The starting design is an 84-residue minibinder set against a cupin domain-containing protein from Pseudomonadota.

Target sequence: MSTSKPKIACSHLADSQWERKGLRGFLEYRDLGVVEATEGRFGANVGRAFQAFKPGADAPMHYHTVGFHLTYVLKGWSRSYYEGLGEVVLRAGDCLTYEGEIPQAHLEYSEDFEVLQVTMPADFPTVPIDRK

Starting binder: SKKTKAERLLERLVERGAKLSDEERERVIRRLKRMAETAPKDERRLIYMLRFPLEHSEQGKLLKYFKEILEQYERGEPGISYYL

This is the structural model for those sequences.
């Protein structure tokens, strides 16, 4: 078996670039180098709001085809629904972790919202849930 | 229609029902690794996304994973790695 990429990644905030290419139109994301260092086995990023979250811009019911997902809130708060838990508000210092394809919806975020996310694998499908 | 090599490979895997012998699975993994060496960042993310199930998932789950990825591409949302 060959390994072809560096196993160490160091990300300094002062040198970071923020990208607005994610799923949400009000969040921007900072790559932490984990995807490349692990060749996609794991992903990690910091997301932060760059504009106020408006009612109706929520993420309706969906699931991610992940093995593991961790969310750790760095600033502000989010309000979401997770099947099996119900509606939850996460504030700075709170962490939510799950395995598998958990139906969920993202209802609201504070305008200063900032969050660390860690996943296995790094990239995965997001599957909408059609509630008829 | 500016499909990358990784996108075309994904389509072929789905067309074949993702039925791969152990040897075929290993050959596809090696091909993806070679493609990643020169691929642009966005294509490399898709390559990793295809490699992971081939390296880690049971044969019976491969078609589900590849179909879900393809359906996301057909909605115009390819290679999504940021999801909150």
């Amino acid at each position: 078996m060959s390994t072809s990429k560096p196993k160490i990644a160091c990300s300094h905030l002062a040198d970071s670039q923020w990208e607005r290419k994610g799923l949400r139109g009000f969040l921007e994301y900072r790559d932490l180098g984990v995807v490349e260092a692990t060749e996609g086995r794991f992903g990690a990023n910091v997301g932060r709001a760059f504009q106020a979250f408006k009612p109706g811009a929520d993420a309706p019911m969906h699931y991610h085809t992940v093995g593991f997902h961790l969310t750790y809130v760095l600033k502000g708060w989010s309000r979401s629904y997770y099947e099996g838990l119900g509606e939850v508000v996460l504030r700075a210092g709170d962490c939510l972790t799950y395995e598998g394809e958990i139906p969920q919806a993202h209802l609201e975020y504070s305008e200063d919202f900032e969050v660390l996310q860690v996943t296995m694998p790094a990239d995965f499908p997001t599957v909408p849930i059609d509630r008829k | 229609s500016k499909k990358t090599k990784a996108e075309r490979l994904l389509e072929r895997l789905v067309e074949r029902g993702a039925k791969l012998s152990d040897e075929e699975r290993e050959r596809v993994i090696r091909r993806l690794k070679r493609m990643a060496e020169t691929a642009p960042k966005d294509e490399r993310r898709l390559i990793y996304m295809l490699r992971f199930p081939l390296e880690h998932s049971e044969q019976g789950k491969l078609l589900k994973y590849f179909k879900e990825i393809l359906e996301q591409y057909e909605r115009g949302e390819p290679g999504i790695s940021y999801y909150l």

The binder's third helix lies across the target's Val35 to Arg41 and Met120 to Pro125, with salt bridges around the edges. Its fourth helix meets the target's Tyr63, Thr65 and Pro125 to Pro128, while its C-terminal tail reaches strand residues such as Tyr29, Val115 and Gln117. All structures and binding outcomes here are computed, and none has been measured.

Problem: True or false: compared with the starting design, L84Q changes binding very little.

Solution: True, by prediction. The binder's terminal leucine packs against the target's His106, Val115 and Gln117. Glutamine gives up some of that packing but hydrogen-bonds to the target's His64 and His106, plausibly an even trade. The starting design stays.

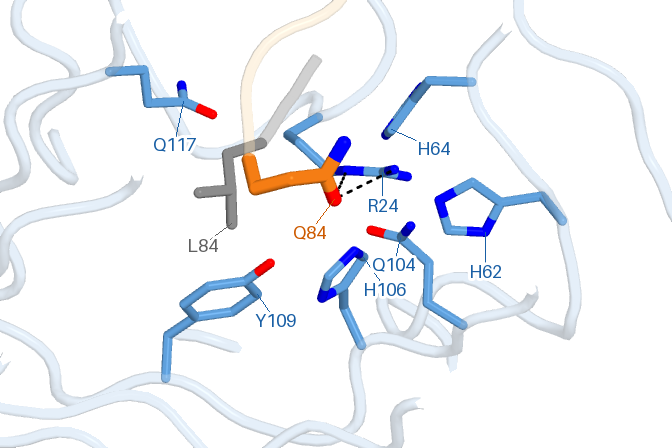
L84Q near the target's His64, His106 and Gln117, with the old side chain gray, the new one orange and target residues blue. Each close-up shows one of several predicted models, with close polar atoms joined by dashes; only those that persist from model to model count as bonds in the text.

Problem: Determine whether binding rises after S81G.

Solution: Yes, it is predicted to rise. The tail's Ser81 touches and hydrogen-bonds to the target's Asp123. Glycine bonds to that aspartate through its backbone, and the binder's Tyr83 gains contact with target Leu23. Glycine's flexibility may let the tail settle more comfortably. This mutant becomes the best design so far.

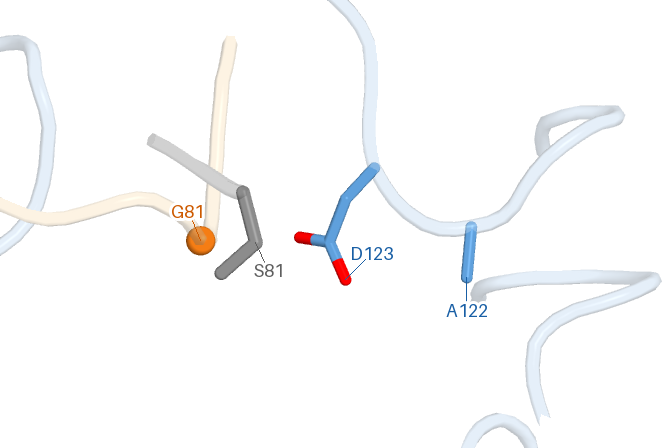
S81G beside the target's Ala122 and Asp123.

Problem: Could E68I+R75Q+L84G weaken the interaction with the target?

Solution: Yes, it likely weakens it greatly. On the fourth helix, Ile68 still packs on the target's Pro125 and Val127 but cannot make glutamate's hydrogen bonds to Tyr63 and Thr65. Gln75 loses arginine's hold on the target's Thr126 and Pro128. Gly84 makes backbone bonds but surrenders leucine's packing against target residues including Leu27, Phe113 and Val115. The blame cannot be divided, and all three changes are dropped.

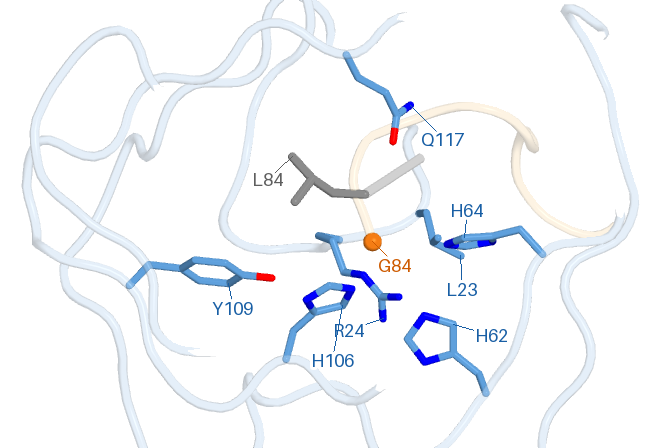
The L84G change, with the target's Arg24, His62, His64 and His106 among the residues drawn.

Problem: Explain what E68A does to binding.

Solution: It impairs predicted binding. Alanine still touches the target's Pro125, but no longer reaches Val127 or hydrogen-bonds to Tyr63 and Thr65. The site appears to suit a longer side chain with a polar tip, so the binder keeps Glu68.

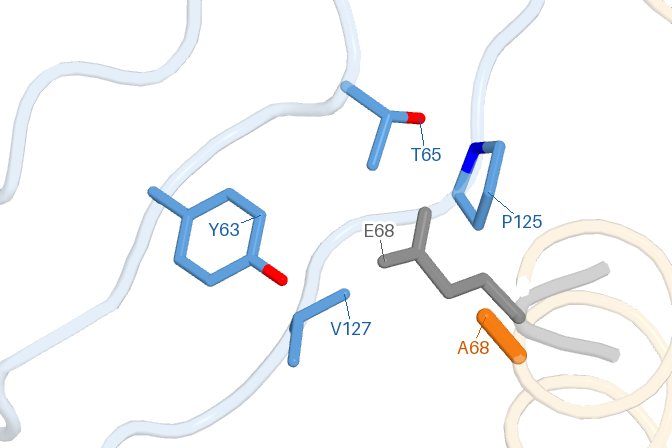
E68A among the target's Tyr63, Thr65, Pro125 and Val127.

Problem: Is the K41R mutant a weaker or stronger partner for the target?

Solution: Stronger, the model suggests. Both residues form a salt bridge from the third helix to the target's Glu19, and arginine also comes near the like-charged target Lys21. Its broad guanidinium group may pair better with the carboxylate, though the contacts alone do not explain the gain. K41R is carried forward.

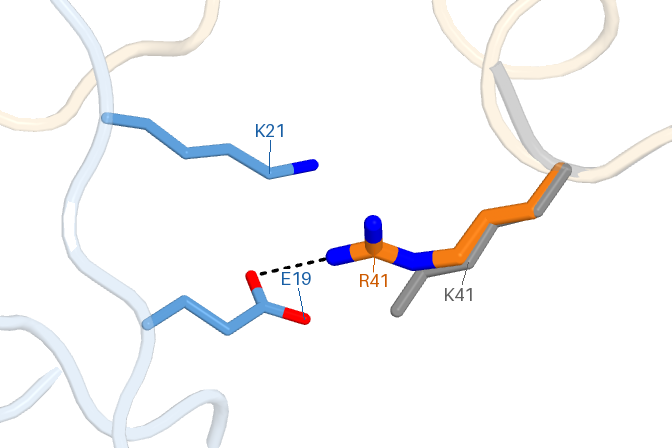
K41R beside the target's Glu19 and Lys21.

Problem: True or false: compared with the best design so far, Y83N changes binding very little.

Solution: True, as computed. The tail's Tyr83 packs on the target's Leu23 and His64 and makes a backbone bond to Gln117. Asparagine instead rests on the target's Phe124, hydrogen-bonding to its backbone and to Thr126. New polar contacts seem to offset the lost ring, and the change is not kept.

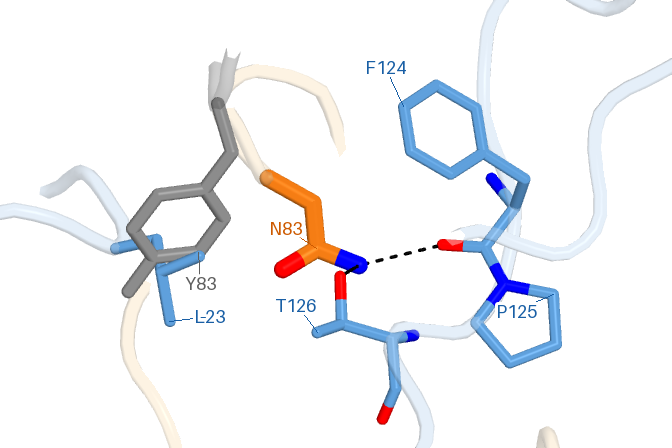
Y83N near the target's Leu23, Phe124 and Thr126, with the old binder laid onto the new pose.

Problem: Determine whether binding rises after Q72F.

Solution: No, it is expected to fall. Gln72, on the fourth helix, hydrogen-bonds to the backbone of target Thr126. Phenylalanine packs on the target's Pro125 and Thr126 but cannot make that bond. The binder also shifts, and its Arg44 and Tyr48 lose their polar links to target Glu36, so a local swap may carry a distant cost. Gln72 stays.

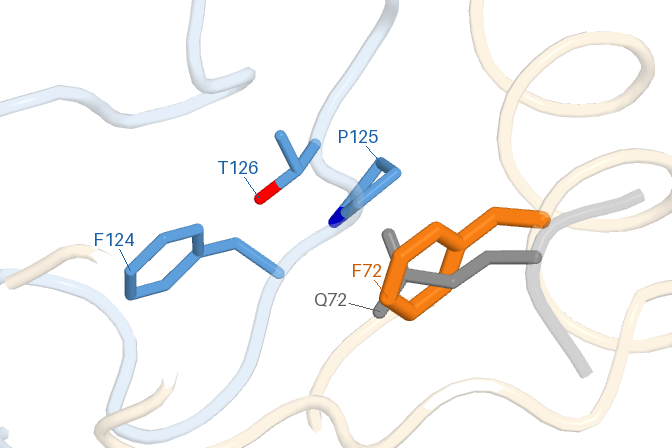
Q72F against the target's Phe124, Pro125 and Thr126.

Problem: Could E77L weaken the interaction with the target?

Solution: Unlikely; it should stay similar. Either residue in this binder loop packs on the target's Leu23, which suggests that the contact needs neither a charge nor a more hydrophobic partner. Glu77 remains.

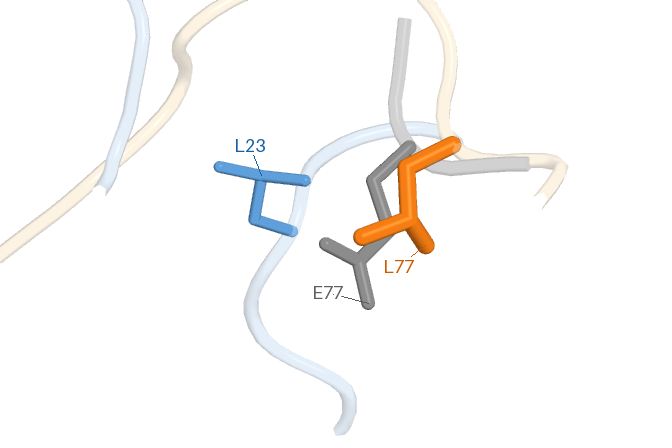
E77L next to the target's Leu23.

Problem: Explain what R45Q+R75M+Y82F does to binding.

Solution: It severely impairs predicted binding. The mutant cannot be placed reliably, so only the old contacts offer clues. Binder Arg45 forms a salt bridge with target Asp123, Arg75 bonds to the backbone of target Thr126, and Tyr82 bonds to target Glu19. Each replacement removes a charge or hydroxyl suited to those partners, but their separate costs are unknown. None is kept.

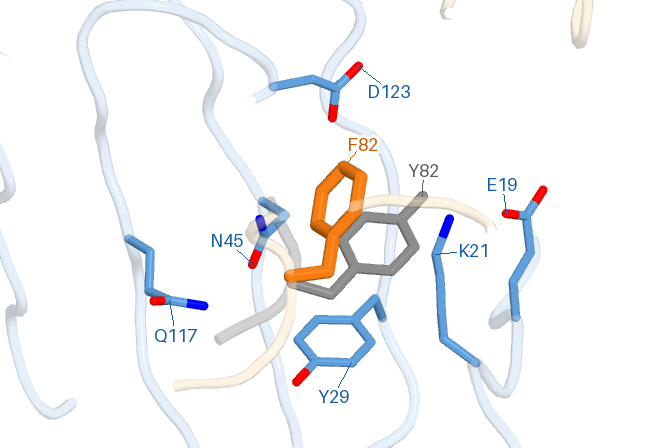
The Y82F change, with the target's Glu19, Tyr29 and Asn45 among the residues drawn.

Problem: Is the R44H+R51K+Y83L mutant a weaker or stronger partner for the target?

Solution: Much weaker, it appears from the prediction, which yields no trustworthy arrangement of the complex. The binder's Arg44 and Arg51 pair with the target's Glu36 and Glu39. Histidine is shorter and mostly neutral, lysine keeps the charge with a smaller tip, and Leu83 removes the ring resting on the target's Leu23 and His64. Weakened salt bridges are a plausible but unproven cause, and the mutant is discarded.

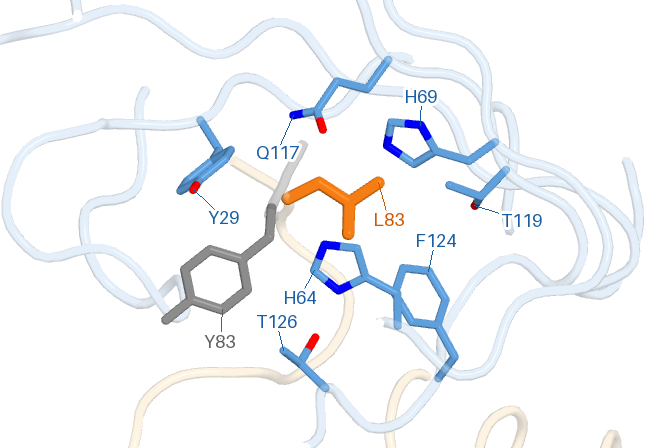
The Y83L change near the target's Tyr29, His64, Gln117 and Phe124.

Problem: True or false: compared with the best design so far, Y48V+F52L+Y65L changes binding very little.

Solution: False; predicted binding deteriorates sharply, and the binder's position becomes uncertain. Its Tyr48 covers the target's Val35, Glu39 and Gly40 and bonds to Lys5 and Glu36. Its Phe52 lies on the target's Arg41, Met120 and Pro121, and its Tyr65 on target Thr65. Smaller aliphatic residues probably cannot cover the same surface, although no single ring can be blamed. All three aromatics stay.

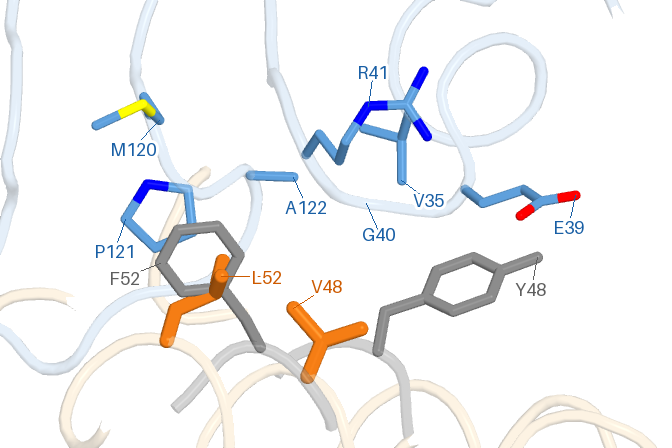
Y48V+F52L beside the target's Val35, Glu39, Met120 and Pro121.

Problem: Determine whether binding rises after P53Y.

Solution: Yes, it rises in the prediction. Pro53, in the third helix, has no lasting contact with the target. Tyrosine reaches the target's Thr65, Pro121 and Pro125 and hydrogen-bonds to the Thr65 backbone. Aromatic rings pack well against prolines, and this one seems to fill unused space, while removing proline may also ease the helix. P53Y joins the best design so far.

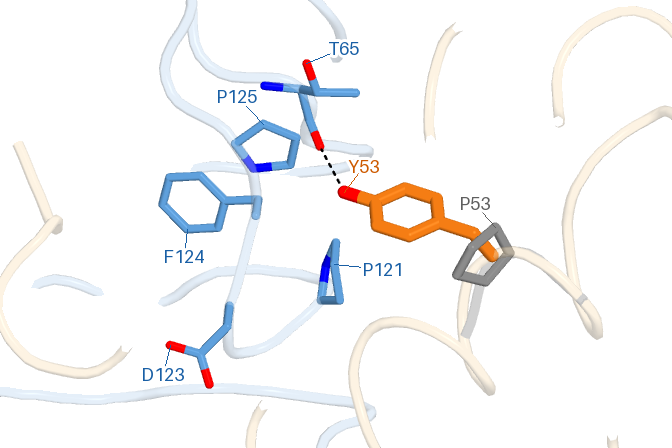
P53Y among the target's Thr65, Pro121 and Pro125.

Problem: Could A18V+Y83N+L84Q weaken the interaction with the target?

Solution: Unlikely; the model leaves it about level. Binder position 18 makes no consistent target contact as either residue. Asn83 keeps tyrosine's packing on target Phe124 and bonds to its backbone. Gln84 trades leucine's contacts with the target's Leu27 and Val115 for hydrogen bonds to His69 and Tyr29. Polar gains again seem to balance lost packing, and the mutant is set aside.

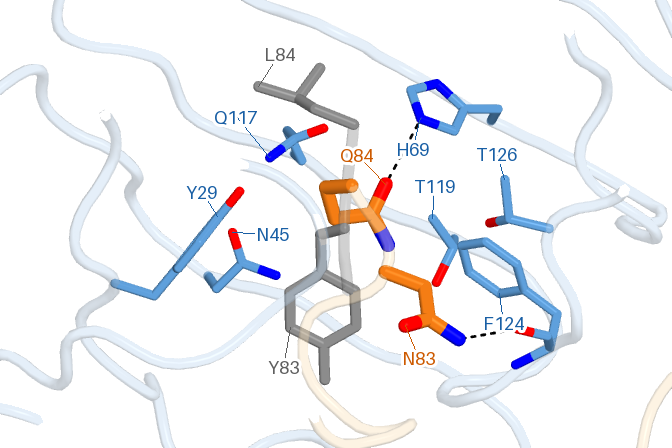
Y83N+L84Q near the target's Tyr29, His69, Gln117 and Phe124.

Problem: Explain what I69V does to binding.

Solution: It leaves computed binding essentially unchanged. Valine, one carbon shorter, still packs from the fourth helix onto the target's Pro125. The binder's Arg75 lets go of the target's Thr126 and Pro128 at no evident cost, suggesting that those contacts are dispensable here. Ile69 is retained.

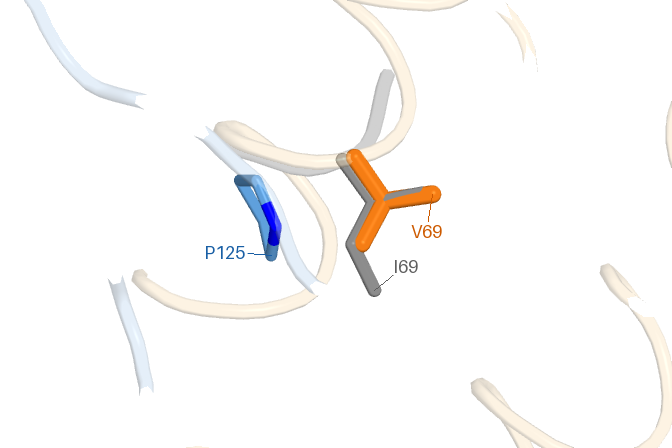
I69V against the target's Pro125.

Problem: Is the F52M mutant a weaker or stronger partner for the target?

Solution: Far weaker, according to the model. Phe52 packs on the target's Met120 and Pro121. Methionine keeps Pro121 but leaves Met120 for the target's Gly40 and Arg41. Since the change comes alone, it suggests that this patch wants a flat, rigid ring and that hydrophobicity is not enough. Phe52 stays.

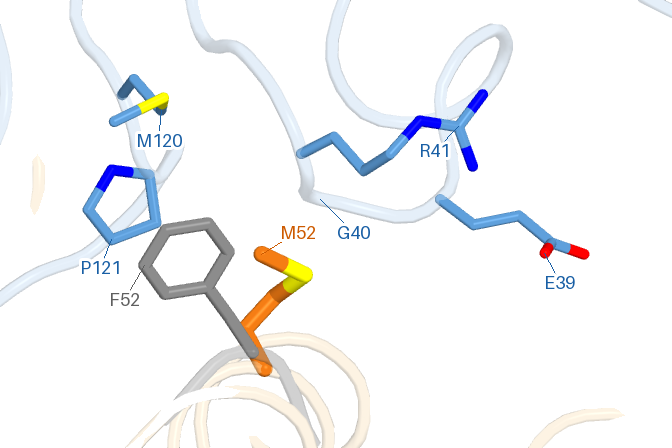
F52M beside the target's Gly40, Arg41, Met120 and Pro121.

Problem: True or false: compared with the best design so far, Y53Q changes binding very little.

Solution: False; binding is predicted to deteriorate. Glutamine only grazes the target's Pro121, losing tyrosine's contacts with Thr65 and Pro125. Glutamine suits helices well, so tyrosine's advantage probably lies in its ring and hydroxyl rather than simply in replacing proline. Tyr53 is kept.

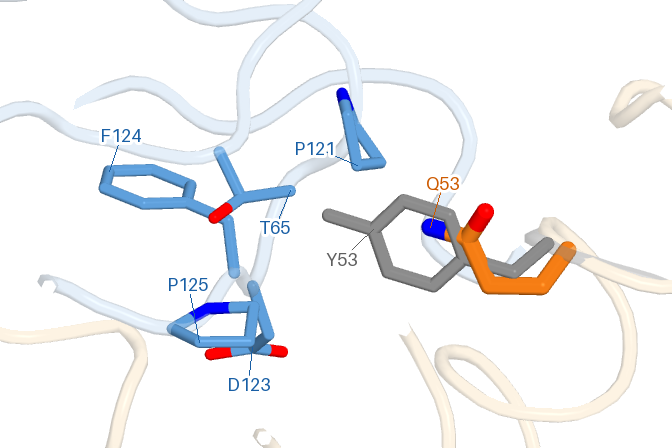
Y53Q near the target's Thr65, Pro121 and Pro125.

Problem: Determine whether binding rises after G79L+Y83N+L84Q.

Solution: Yes, it is computed to rise. Gly79, in the binder's tail, has no stable target contact, whereas leucine packs on target Pro125. Asn83 keeps contact with the target's Phe124, adds Leu23 and His64, and bonds to Arg24 and Thr126. Gln84 leaves the target's Leu27 and Gln117, packs on Thr71 and Val115, and makes a backbone bond to Tyr29. The same changes at 83 and 84 make little difference alongside A18V, which points toward Leu79, but G79L is never tested alone. All three are kept.

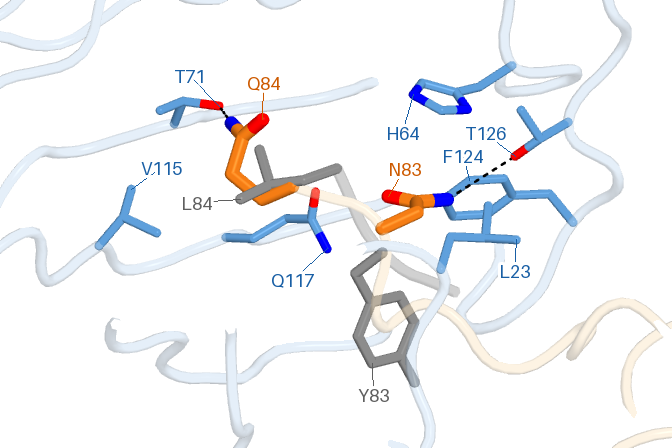
Y83N+L84Q among the target's Leu23, His64, Thr71, Val115, Phe124 and Thr126.

This mutant, K41R+P53Y+G79L+S81G+Y83N+L84Q relative to the start, is the best overall. Its interface is confidently modelled, and its predicted binding is far better than the starting design's.

Final binder: SKKTKAERLLERLVERGAKLSDEERERVIRRLKRMAETAPRDERRLIYMLRFYLEHSEQGKLLKYFKEILEQYERGEPLIGYNQ

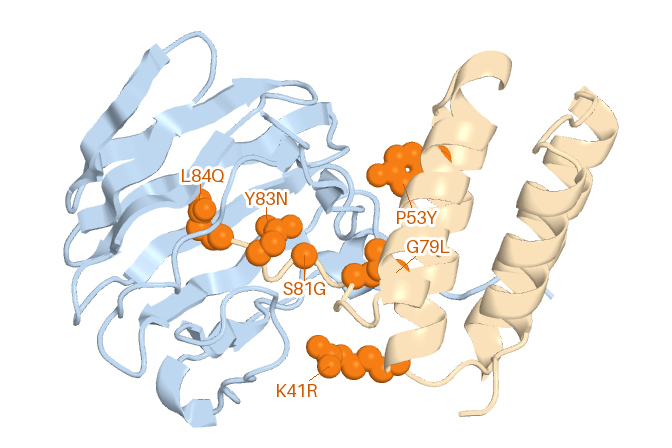
The whole final complex, with the target pale blue, the binder pale orange and side chains that differ from the start as orange spheres.

What does this target want from a binder? The predictions favor aromatic rings on the third helix, with Phe52 on the target's Met120 and Pro121, and Tyr53 on its Thr65 and Pro125. They favor arginine at binder position 41, facing target Glu19. On the fourth helix, they favor Glu68 and Gln72, whose polar tips reach the target's Tyr63, Thr65 and Thr126 backbone. The binder's Arg44, Arg45, Tyr48, Arg51, Tyr65 and Tyr82 also look worth preserving, though they are changed only in groups.

In the tail, the predictions favor glycine at 81 and the combination of Leu79, Asn83 and Gln84, while positions 69 and 77 tolerate the swaps tried. They argue against trading the rings at 52 and 53 for flexible side chains, replacing the hydrogen-bonding residues at 68 and 72 with nonpolar ones, or stripping several salt bridges or aromatic contacts at once.